# Substitutions in a minibinder against a bacterial RelA/SpoT domain-containing protein

Target, RelA/SpoT domain-containing protein: MEIKEILQNQESQAAMKQDDITLIEIKDYIKKPKPNGYRSLHLIISVPIFLKDEKRDMKVEVQLRTIAMDFWASLEHKIRYKKNLSEDLQKELAEELLYCANQSAELDMKMQKIRNKI

Starting minibinder: MEEKKKLIDVQEFELRHNLDDQEVKAKVKIRRYKNENGTVIKVFEVRVPGLSLKIIFEIPDDLKDGKEGDNDEFLQILDNVADLVQEFVEKYLQ

In silico complex, binder last:
């Protein structure tokens, strides 16, 4: 089942297009990273759903990340919830993770500039 | 930081889905919570590892009959955000 094909083949798609989805908020943690180095783009949107005899708007959060940001977030999560890590080691690893996040963001930016020149 | 809802249970499964003419594996986690007022909600977390994408949304448990259209609200949400997500991925992550 292809989402695009379903949307294209249904006659109700015109009623469900851009006017039915509302962007509520953009949380740009790429430009303003969290203190621990977390970077992601969060989109808060309103998506209509159709029940038997009523329409309801549902809030949806979408998180978009580069491959490097996603790898970093997964690693940070594993370290934060790892059992048997001392508090001192967690603090040391958090500082190392922050450094890696900042270096990775610089690399992502340079590669994006290269891509934009072609 | 302190959440005012209690976790009741967690369901996890894998979903195969076509996105942009490619089959992708999506990992779906559904957490059911009970709010302070006793209302039960389902919080969906959909991860698509190949696309560095996480979609999070909530559906109140009492809105869904569940029988014929199990996860019908889930599918409606996925259908409505697919093109938006593709657009943002192309703009911000490529």

All structures here are computer models, and every effect on binding is predicted from them rather than measured.

## Pro60Phe/Phe88Leu

The predicted outcome of Pro60Phe/Phe88Leu for engagement of the target is a loss, so the starting sequence remains the working design. The binder's loop residue Pro60 rests on target Met58, while its helical Phe88 covers target Leu41, Leu43 and Leu64. The variant cannot be placed reliably. A smaller leucine may underfill that hydrophobic patch, but replacing the rigid proline could also matter.

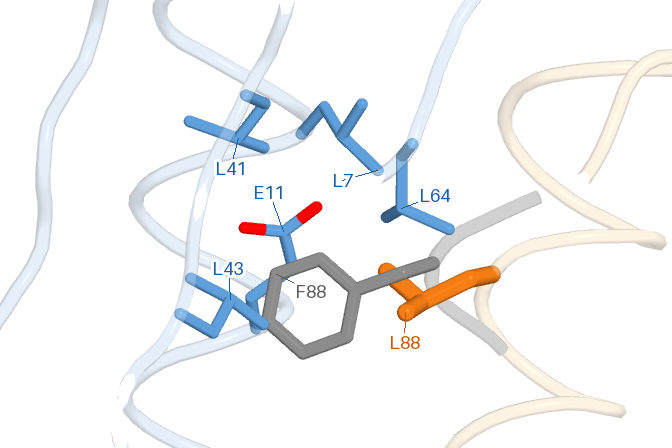
Phe88Leu near target Leu41, Leu43 and Leu64, with the old side chain gray, the new one orange and target residues blue. In every panel, a dashed line is a polar contact in that particular model; the text counts only contacts that most of the models share.

## Pro49Asp/Ser52Leu

Introducing Pro49Asp/Ser52Leu greatly increases predicted affinity, and this variant becomes the working design. In a binder loop, Pro49 has no lasting partner, whereas Asp49 forms a salt bridge with target Arg115. On the binder's fourth strand, Leu52 keeps serine's backbone hydrogen bond to target Arg65 and its contact with Asp70. The binder also resettles, bringing its Leu51 against target Thr66 and its Leu53 against target Leu7. Charge pairing is a plausible contributor, though neither substitution is tested alone.

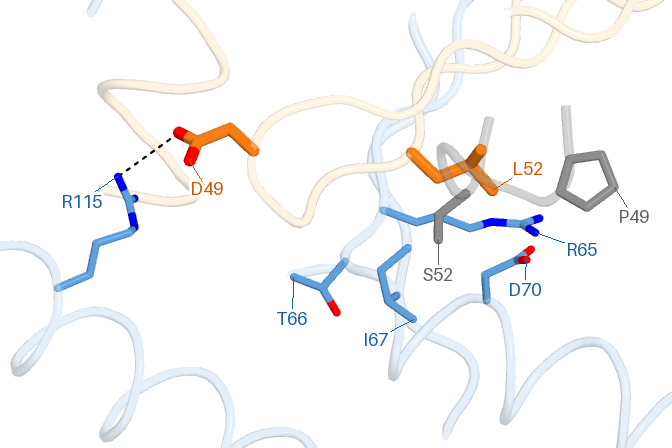
Ser52Leu and Pro49Asp with target Arg65, Asp70 and Arg115.

## Leu53Lys/Leu93His

Once Leu53Lys/Leu93His is introduced, the modelled interaction weakens sharply, and the variant is dropped. Binder Leu53, on the fourth strand, touches target Leu7 and Leu64; Leu93, at the helix end, hydrogen-bonds through its backbone to target Gln112. No dependable binding arrangement emerges for the variant. Placing a charge between leucines is a likely cost, with the histidine's share unknown.

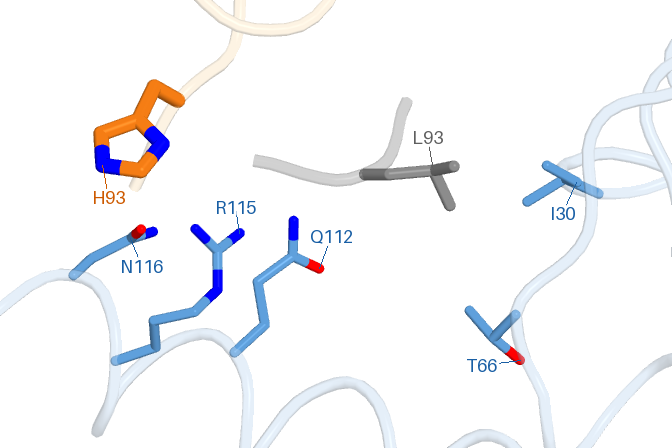
Leu93His, overlaid on the earlier design's pose, near target Gln112, Arg115 and Asn116.

## His17Thr/Leu51Glu

His17Thr/Leu51Glu is classed as strongly affinity-reducing in the prediction and is set aside. His17, on the binder's first strand, lies against target Glu5 and Ile6, and binder Leu51 against target Thr66. The variant's position on the target is uncertain. Threonine has less reach than histidine, and glutamate is costly to shield from water, so either could be responsible.

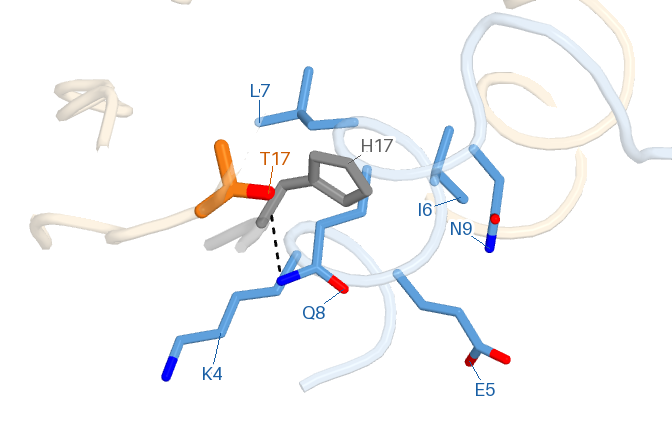
His17Thr beside target Glu5 and Ile6.

## Gln86Tyr/Phe88His

For Gln86Tyr/Phe88His, the computed result is poorer engagement, and the working design stands. In the binder's helix, Gln86 hydrogen-bonds to the backbone of target Ile3 and Lys4; tyrosine keeps no regular contact. Binder Phe88 sits against target Ile26, Leu41 and Leu43, but histidine only grazes Leu23 and Ile26 as the binder moves. Together with the earlier leucine, this suggests that position 88 needs a side chain both large and nonpolar.

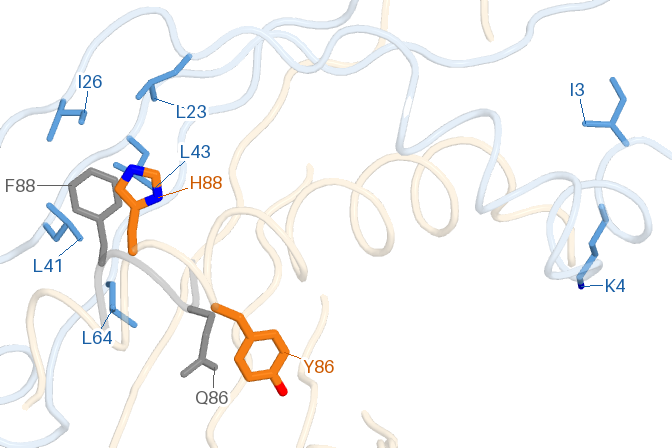
Phe88His and Gln86Tyr with target Ile3, Lys4, Ile26, Leu41 and Leu43.

## Arg47Lys/Leu53Met

Introducing Arg47Lys/Leu53Met decreases predicted affinity, so neither is kept. Arg47, on the binder's third strand, forms a salt bridge with target Asp70 that lysine does not reproduce. Equal charge evidently need not mean equal reach or geometry. Binder Met53 retains target Leu64 but exchanges Leu7 for Val62.

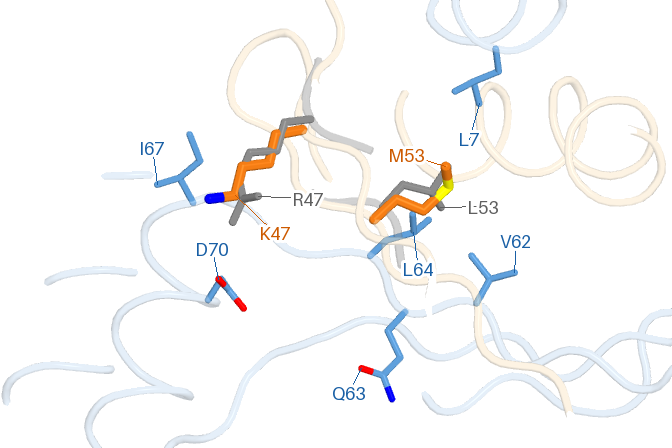
Leu53Met and Arg47Lys with target Leu7, Val62, Leu64 and Asp70.

## Ile77Val/Asn80Lys

With Ile77Val/Asn80Lys in place, the predicted interaction weakens greatly, and the pair is discarded. Local contacts in the binder's helix do not explain this: Val77 still meets target Val60, and Lys80 keeps target Ile21 and Val47 while adding Pro48. Elsewhere, binder Leu53 and Val85 lose target Leu7, and binder Val81 loses target Ile45, suggesting a looser overall fit.

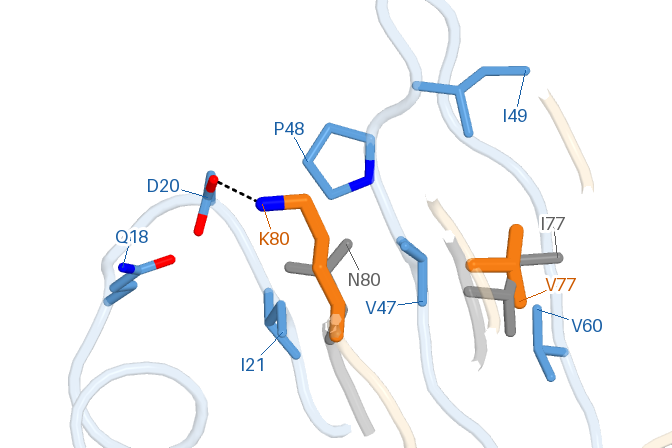
Asn80Lys and Ile77Val with target Ile21, Val47, Pro48 and Val60.

## Asp79Thr/Asn80Leu

The prediction classes Asp79Thr/Asn80Leu as strongly affinity-reducing, leaving the working design unchanged. Binder Asp79 skims the target around Leu7 and Gln8, and threonine loses even that. Binder Leu80 only brushes target Ile21, where asparagine contacts both Ile21 and Val47, and the binder changes position. A more hydrophobic side chain does not automatically fit a hydrophobic neighbor better.

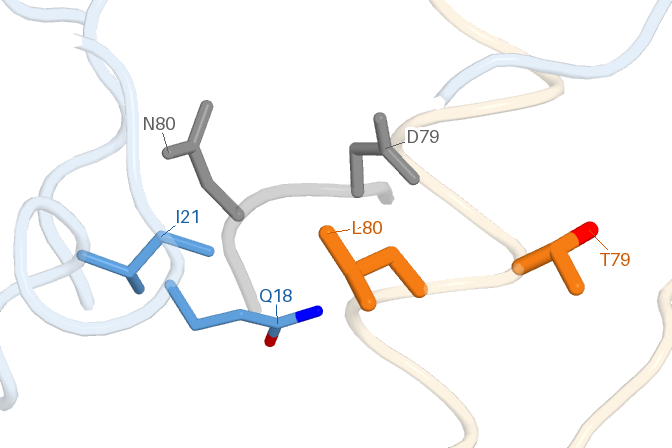
Asn80Leu and Asp79Thr near target Gln18 and Ile21, with the old binder overlaid on the new pose.

## Ala26Trp/Gln76Met

The predicted outcome of Ala26Trp/Gln76Met is a large loss of engagement, and it is not retained. Gln76, in the binder's helix, lies against target Ile49 and hydrogen-bonds to the backbone of Phe50. Methionine lacks the amide for that bond and makes only glancing contact. On the binder's second strand, Ala26 just reaches target Ile6, while the much bulkier tryptophan finds no consistent partner.

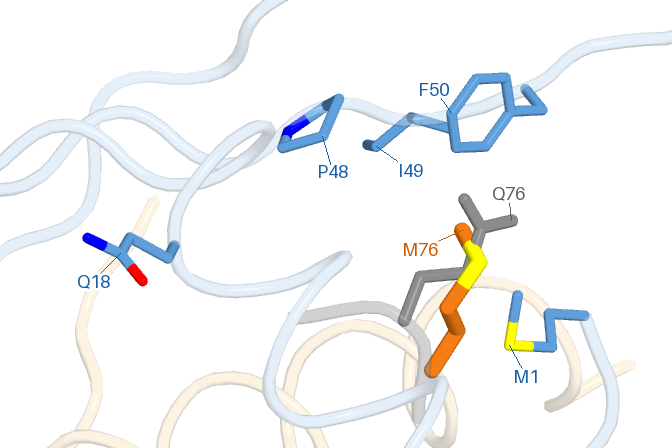
Gln76Met beside target Ile49 and Phe50.

## Asp72Val/Gln86Thr

Introducing Asp72Val/Gln86Thr lowers modelled affinity, so the working design stays. Asp72, early in the binder's helix, touches target Gln13, and valine does not. Binder Thr86 gives up glutamine's contacts with target Glu2 and Lys4 and its hydrogen bonds to the target backbone. Since tyrosine also loses these, the site probably suits a long, flexible amide.

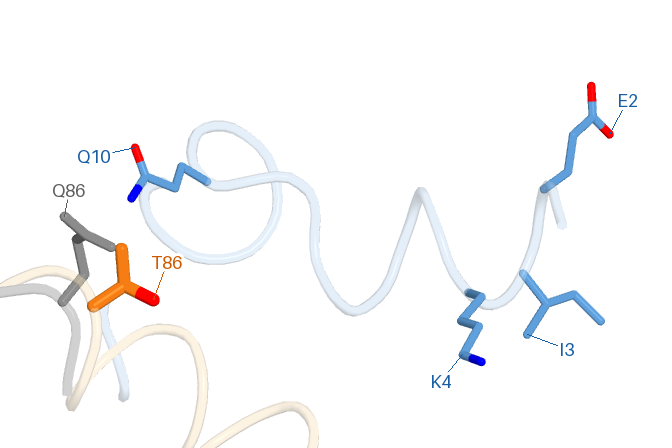
Gln86Thr near target Glu2, Ile3 and Lys4.

## Asp65Tyr/Asp72Ile

Once Asp65Tyr/Asp72Ile is introduced, binding is predicted to weaken, and both are left behind. The binder's loop position 65 has no regular target contact with either side chain, while binder Ile72 loses target Gln13. That small change explains little, although removing aspartate near the start of a helix can destabilize the helix itself.

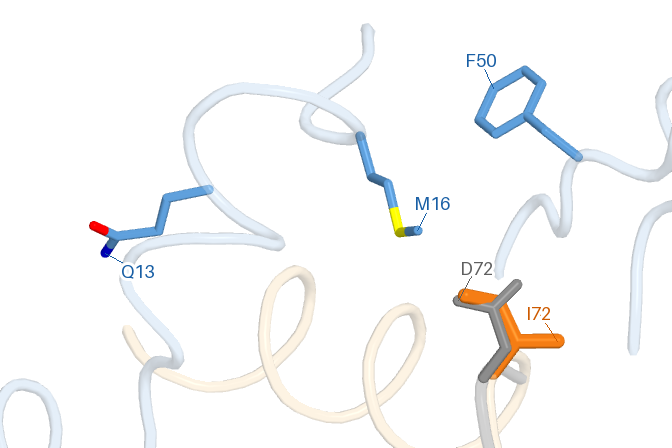
Asp72Ile near target Gln13, Met16 and Phe50.

## Gly66Asn/Glu73Ile/Asp79Gln/Asn80Asp

Gly66Asn/Glu73Ile/Asp79Gln/Asn80Asp is classed as affinity-enhancing in the prediction and becomes the working design. In the binder's helix, Glu73 only skirts target Ile49, whereas Ile73 nestles against Ile49, Leu51 and Met58. Binder Ile77 also gains target Ile49. The other substitutions change less: loop residue Asn66 has no steady partner, Gln79 makes light contacts, and Asp80 keeps target Ile21 and Val47. Better hydrophobic matching at position 73 is the likeliest explanation, but it is not isolated.

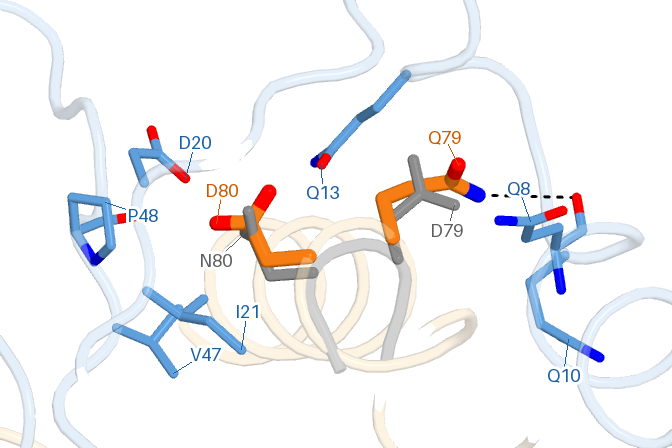
Asn80Asp and Asp79Gln with target Gln8, Gln13, Ile21 and Val47.

## Leu53Phe/Leu93Tyr

Leu53Phe/Leu93Tyr brings a predicted loss in engagement and is not adopted. Binder Phe53 keeps target Leu7 and Leu64 but loses Ile3. Binder Tyr93 touches target Thr66, giving up leucine's contact with Leu64 and its backbone hydrogen bond to Gln112. Lysine, methionine and phenylalanine at position 53 have each accompanied a decline, which hints that leucine's shape matters as well as its hydrophobicity.

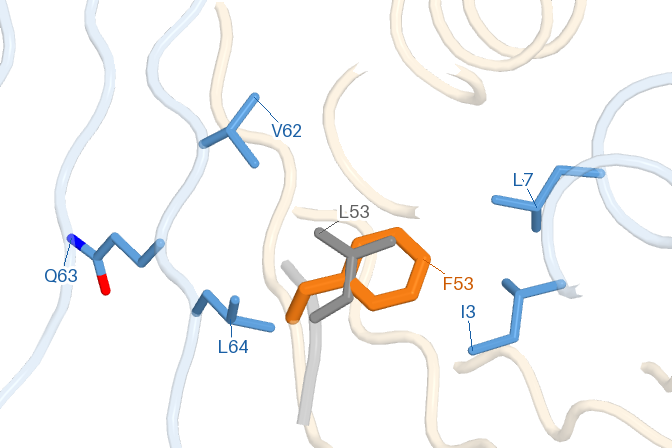
Leu53Phe among target Ile3, Leu7 and Leu64.

## Asp80Lys/Leu93Tyr

Introducing Asp80Lys/Leu93Tyr decreases computed affinity, and the working design is unchanged. Binder Lys80 meets target Ile21 and Val47 just as aspartate does. Binder Tyr93 lies against target Gln112 but again loses the hydrogen bond to it and the Leu64 contact. Suspicion falls on the recurring tyrosine, without proof.

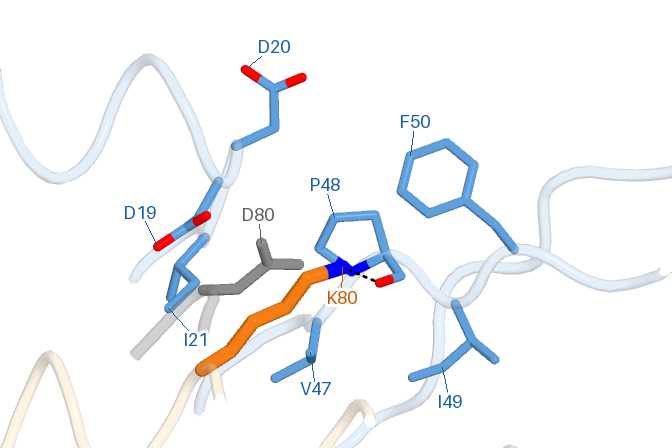
Asp80Lys near target Ile21, Val47 and Pro48.

## Asp80Lys/Tyr92Leu

With Asp80Lys/Tyr92Leu, the predicted interaction strengthens, and this becomes the working design. Binder Lys80 leaves target Ile21, keeps Val47 and hydrogen-bonds to the backbone of Pro48. Near the binder's helix end, Tyr92 hydrogen-bonds to target Asp28 and touches Ile30, Lys31 and Leu41; Leu92 trades these for Leu64. Binder Leu84, Val85 and Phe88 gain target Ile45, Val62 and Leu23, respectively.

The smaller residue may let the helix seat better. Lys80 also appears in variants predicted to bind less well, so its value probably depends on the accompanying substitutions.

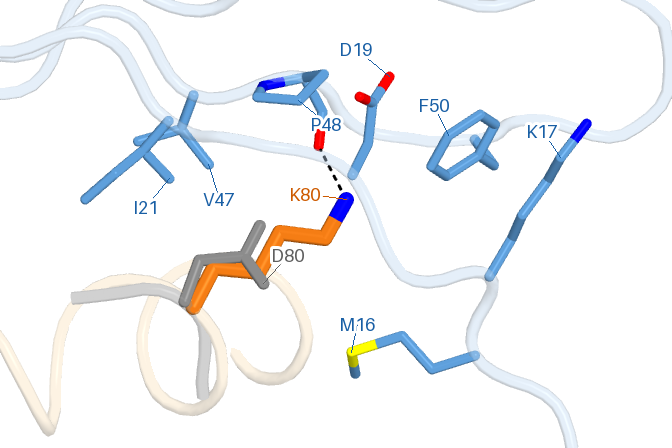
Asp80Lys near target Val47, Pro48 and Phe50.

## Asp49Glu/Leu52Glu/Asp62Ile/Val85Ala

Asp49Glu/Leu52Glu/Asp62Ile/Val85Ala falls in the strongly affinity-reducing class by prediction and is dropped. Binder Glu49 loses aspartate's salt bridge and backbone hydrogen bond to target Arg115. Binder Glu52 preserves the strand pairing but puts negative charge beside target Asp70. In a binder loop, Ile62 forfeits a salt bridge with target Arg56, while also removing a like-charge approach to Glu54. In the binder's helix, Ala85 no longer reaches target Leu7 and Val62. Any of these could contribute.

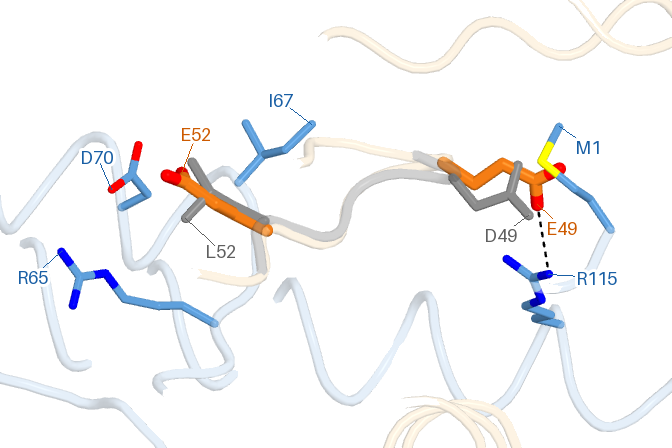
Leu52Glu and Asp49Glu with target Arg65, Asp70 and Arg115.

## Ile56Ser/Leu75Met

The modelled outcome of Ile56Ser/Leu75Met is weaker engagement, so it is not carried forward. On the binder's fourth strand, Ser56 keeps the backbone hydrogen bond to target Glu61 but loses isoleucine's contact with Gln63. In the binder's helix, Met75 loses leucine's contact with target Gln10. Isoleucine also favors strand conformations more than serine does, which may help support the pairing.

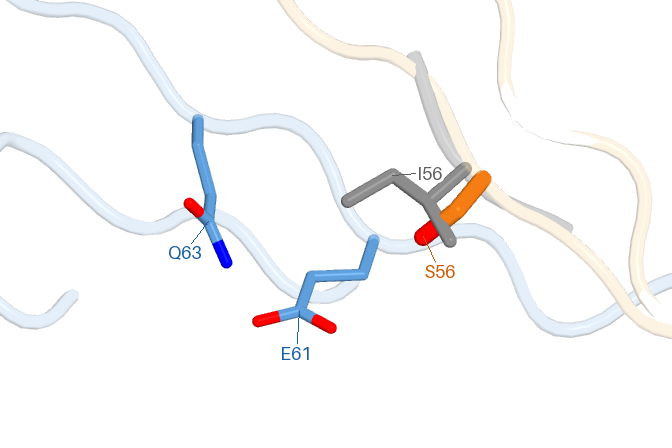
Ile56Ser beside target Glu61 and Gln63.

## Asp72Glu/Leu93Tyr

Introducing Asp72Glu/Leu93Tyr reduces predicted affinity, and the working design stays. Binder position 72 only brushes the target around Phe50 with either acid. Binder Tyr93 retains a backbone hydrogen bond to target Asn116 but loses the one to Gln112. The binder also slips, and its Leu53 loses target Leu7. The ring may be hard to accommodate at the helix end.

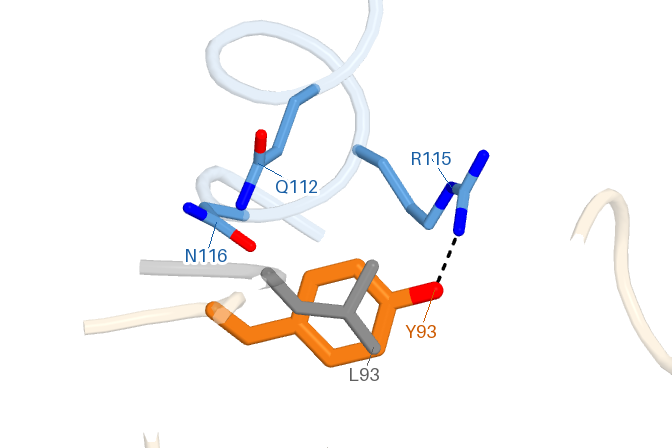
Leu93Tyr near target Gln112, Arg115 and Asn116.

## The resulting design

The best design overall is the working design reached with Asp80Lys/Tyr92Leu. Relative to the start, it carries Pro49Asp/Ser52Leu/Gly66Asn/Glu73Ile/Asp79Gln/Asn80Lys/Tyr92Leu. It is predicted to bind far better, with a confidently modelled interface.

Final sequence: MEEKKKLIDVQEFELRHNLDDQEVKAKVKIRRYKNENGTVIKVFEVRVDGLLLKIIFEIPDDLKDNKEGDNDIFLQILQKVADLVQEFVEKLLQ

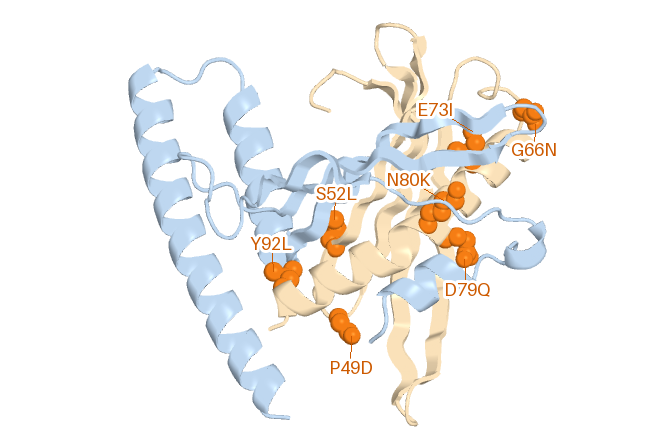
The whole final complex, with the target pale blue, the binder pale orange and side chains that differ from the start as orange spheres.

## What this target wants from a binder

The predictions favor a strand that pairs with the target's own: binder positions 52, 54 and 56 make backbone hydrogen bonds to target Arg65, Gln63 and Glu61. Leucine is favored at binder positions 51 to 53, and isoleucine at 56. Binder Leu53 touches target Leu7, a contact that many variants with lower predicted affinity lose.

Along the binder's helix, they favor fitted nonpolar side chains: Ile73 against target Ile49, Ile77 against Val60, Val85 against Leu7 and Val62, Phe88 across Leu23, Ile26, Leu41 and Leu43, and Leu92 against Leu64. Leucine is also preferred at binder position 93, whose backbone bonds to target Gln112 and Asn116.

Polar anchors surround this packing. Binder Arg47, Asp49 and Asp62 pair with target Asp70, Arg115 and Arg56, respectively, while binder Gln76, Gln86 and, in the right context, Lys80 hydrogen-bond to the target backbone.

The predictions disfavor charges at binder positions 51 to 53, smaller side chains at 85 and 88, rings at 93, and replacement of Asp72 or the anchoring glutamines. Even conservative swaps at 47 and 49 lose their salt bridges. Because every variant combines substitutions, each of these preferences remains an inference.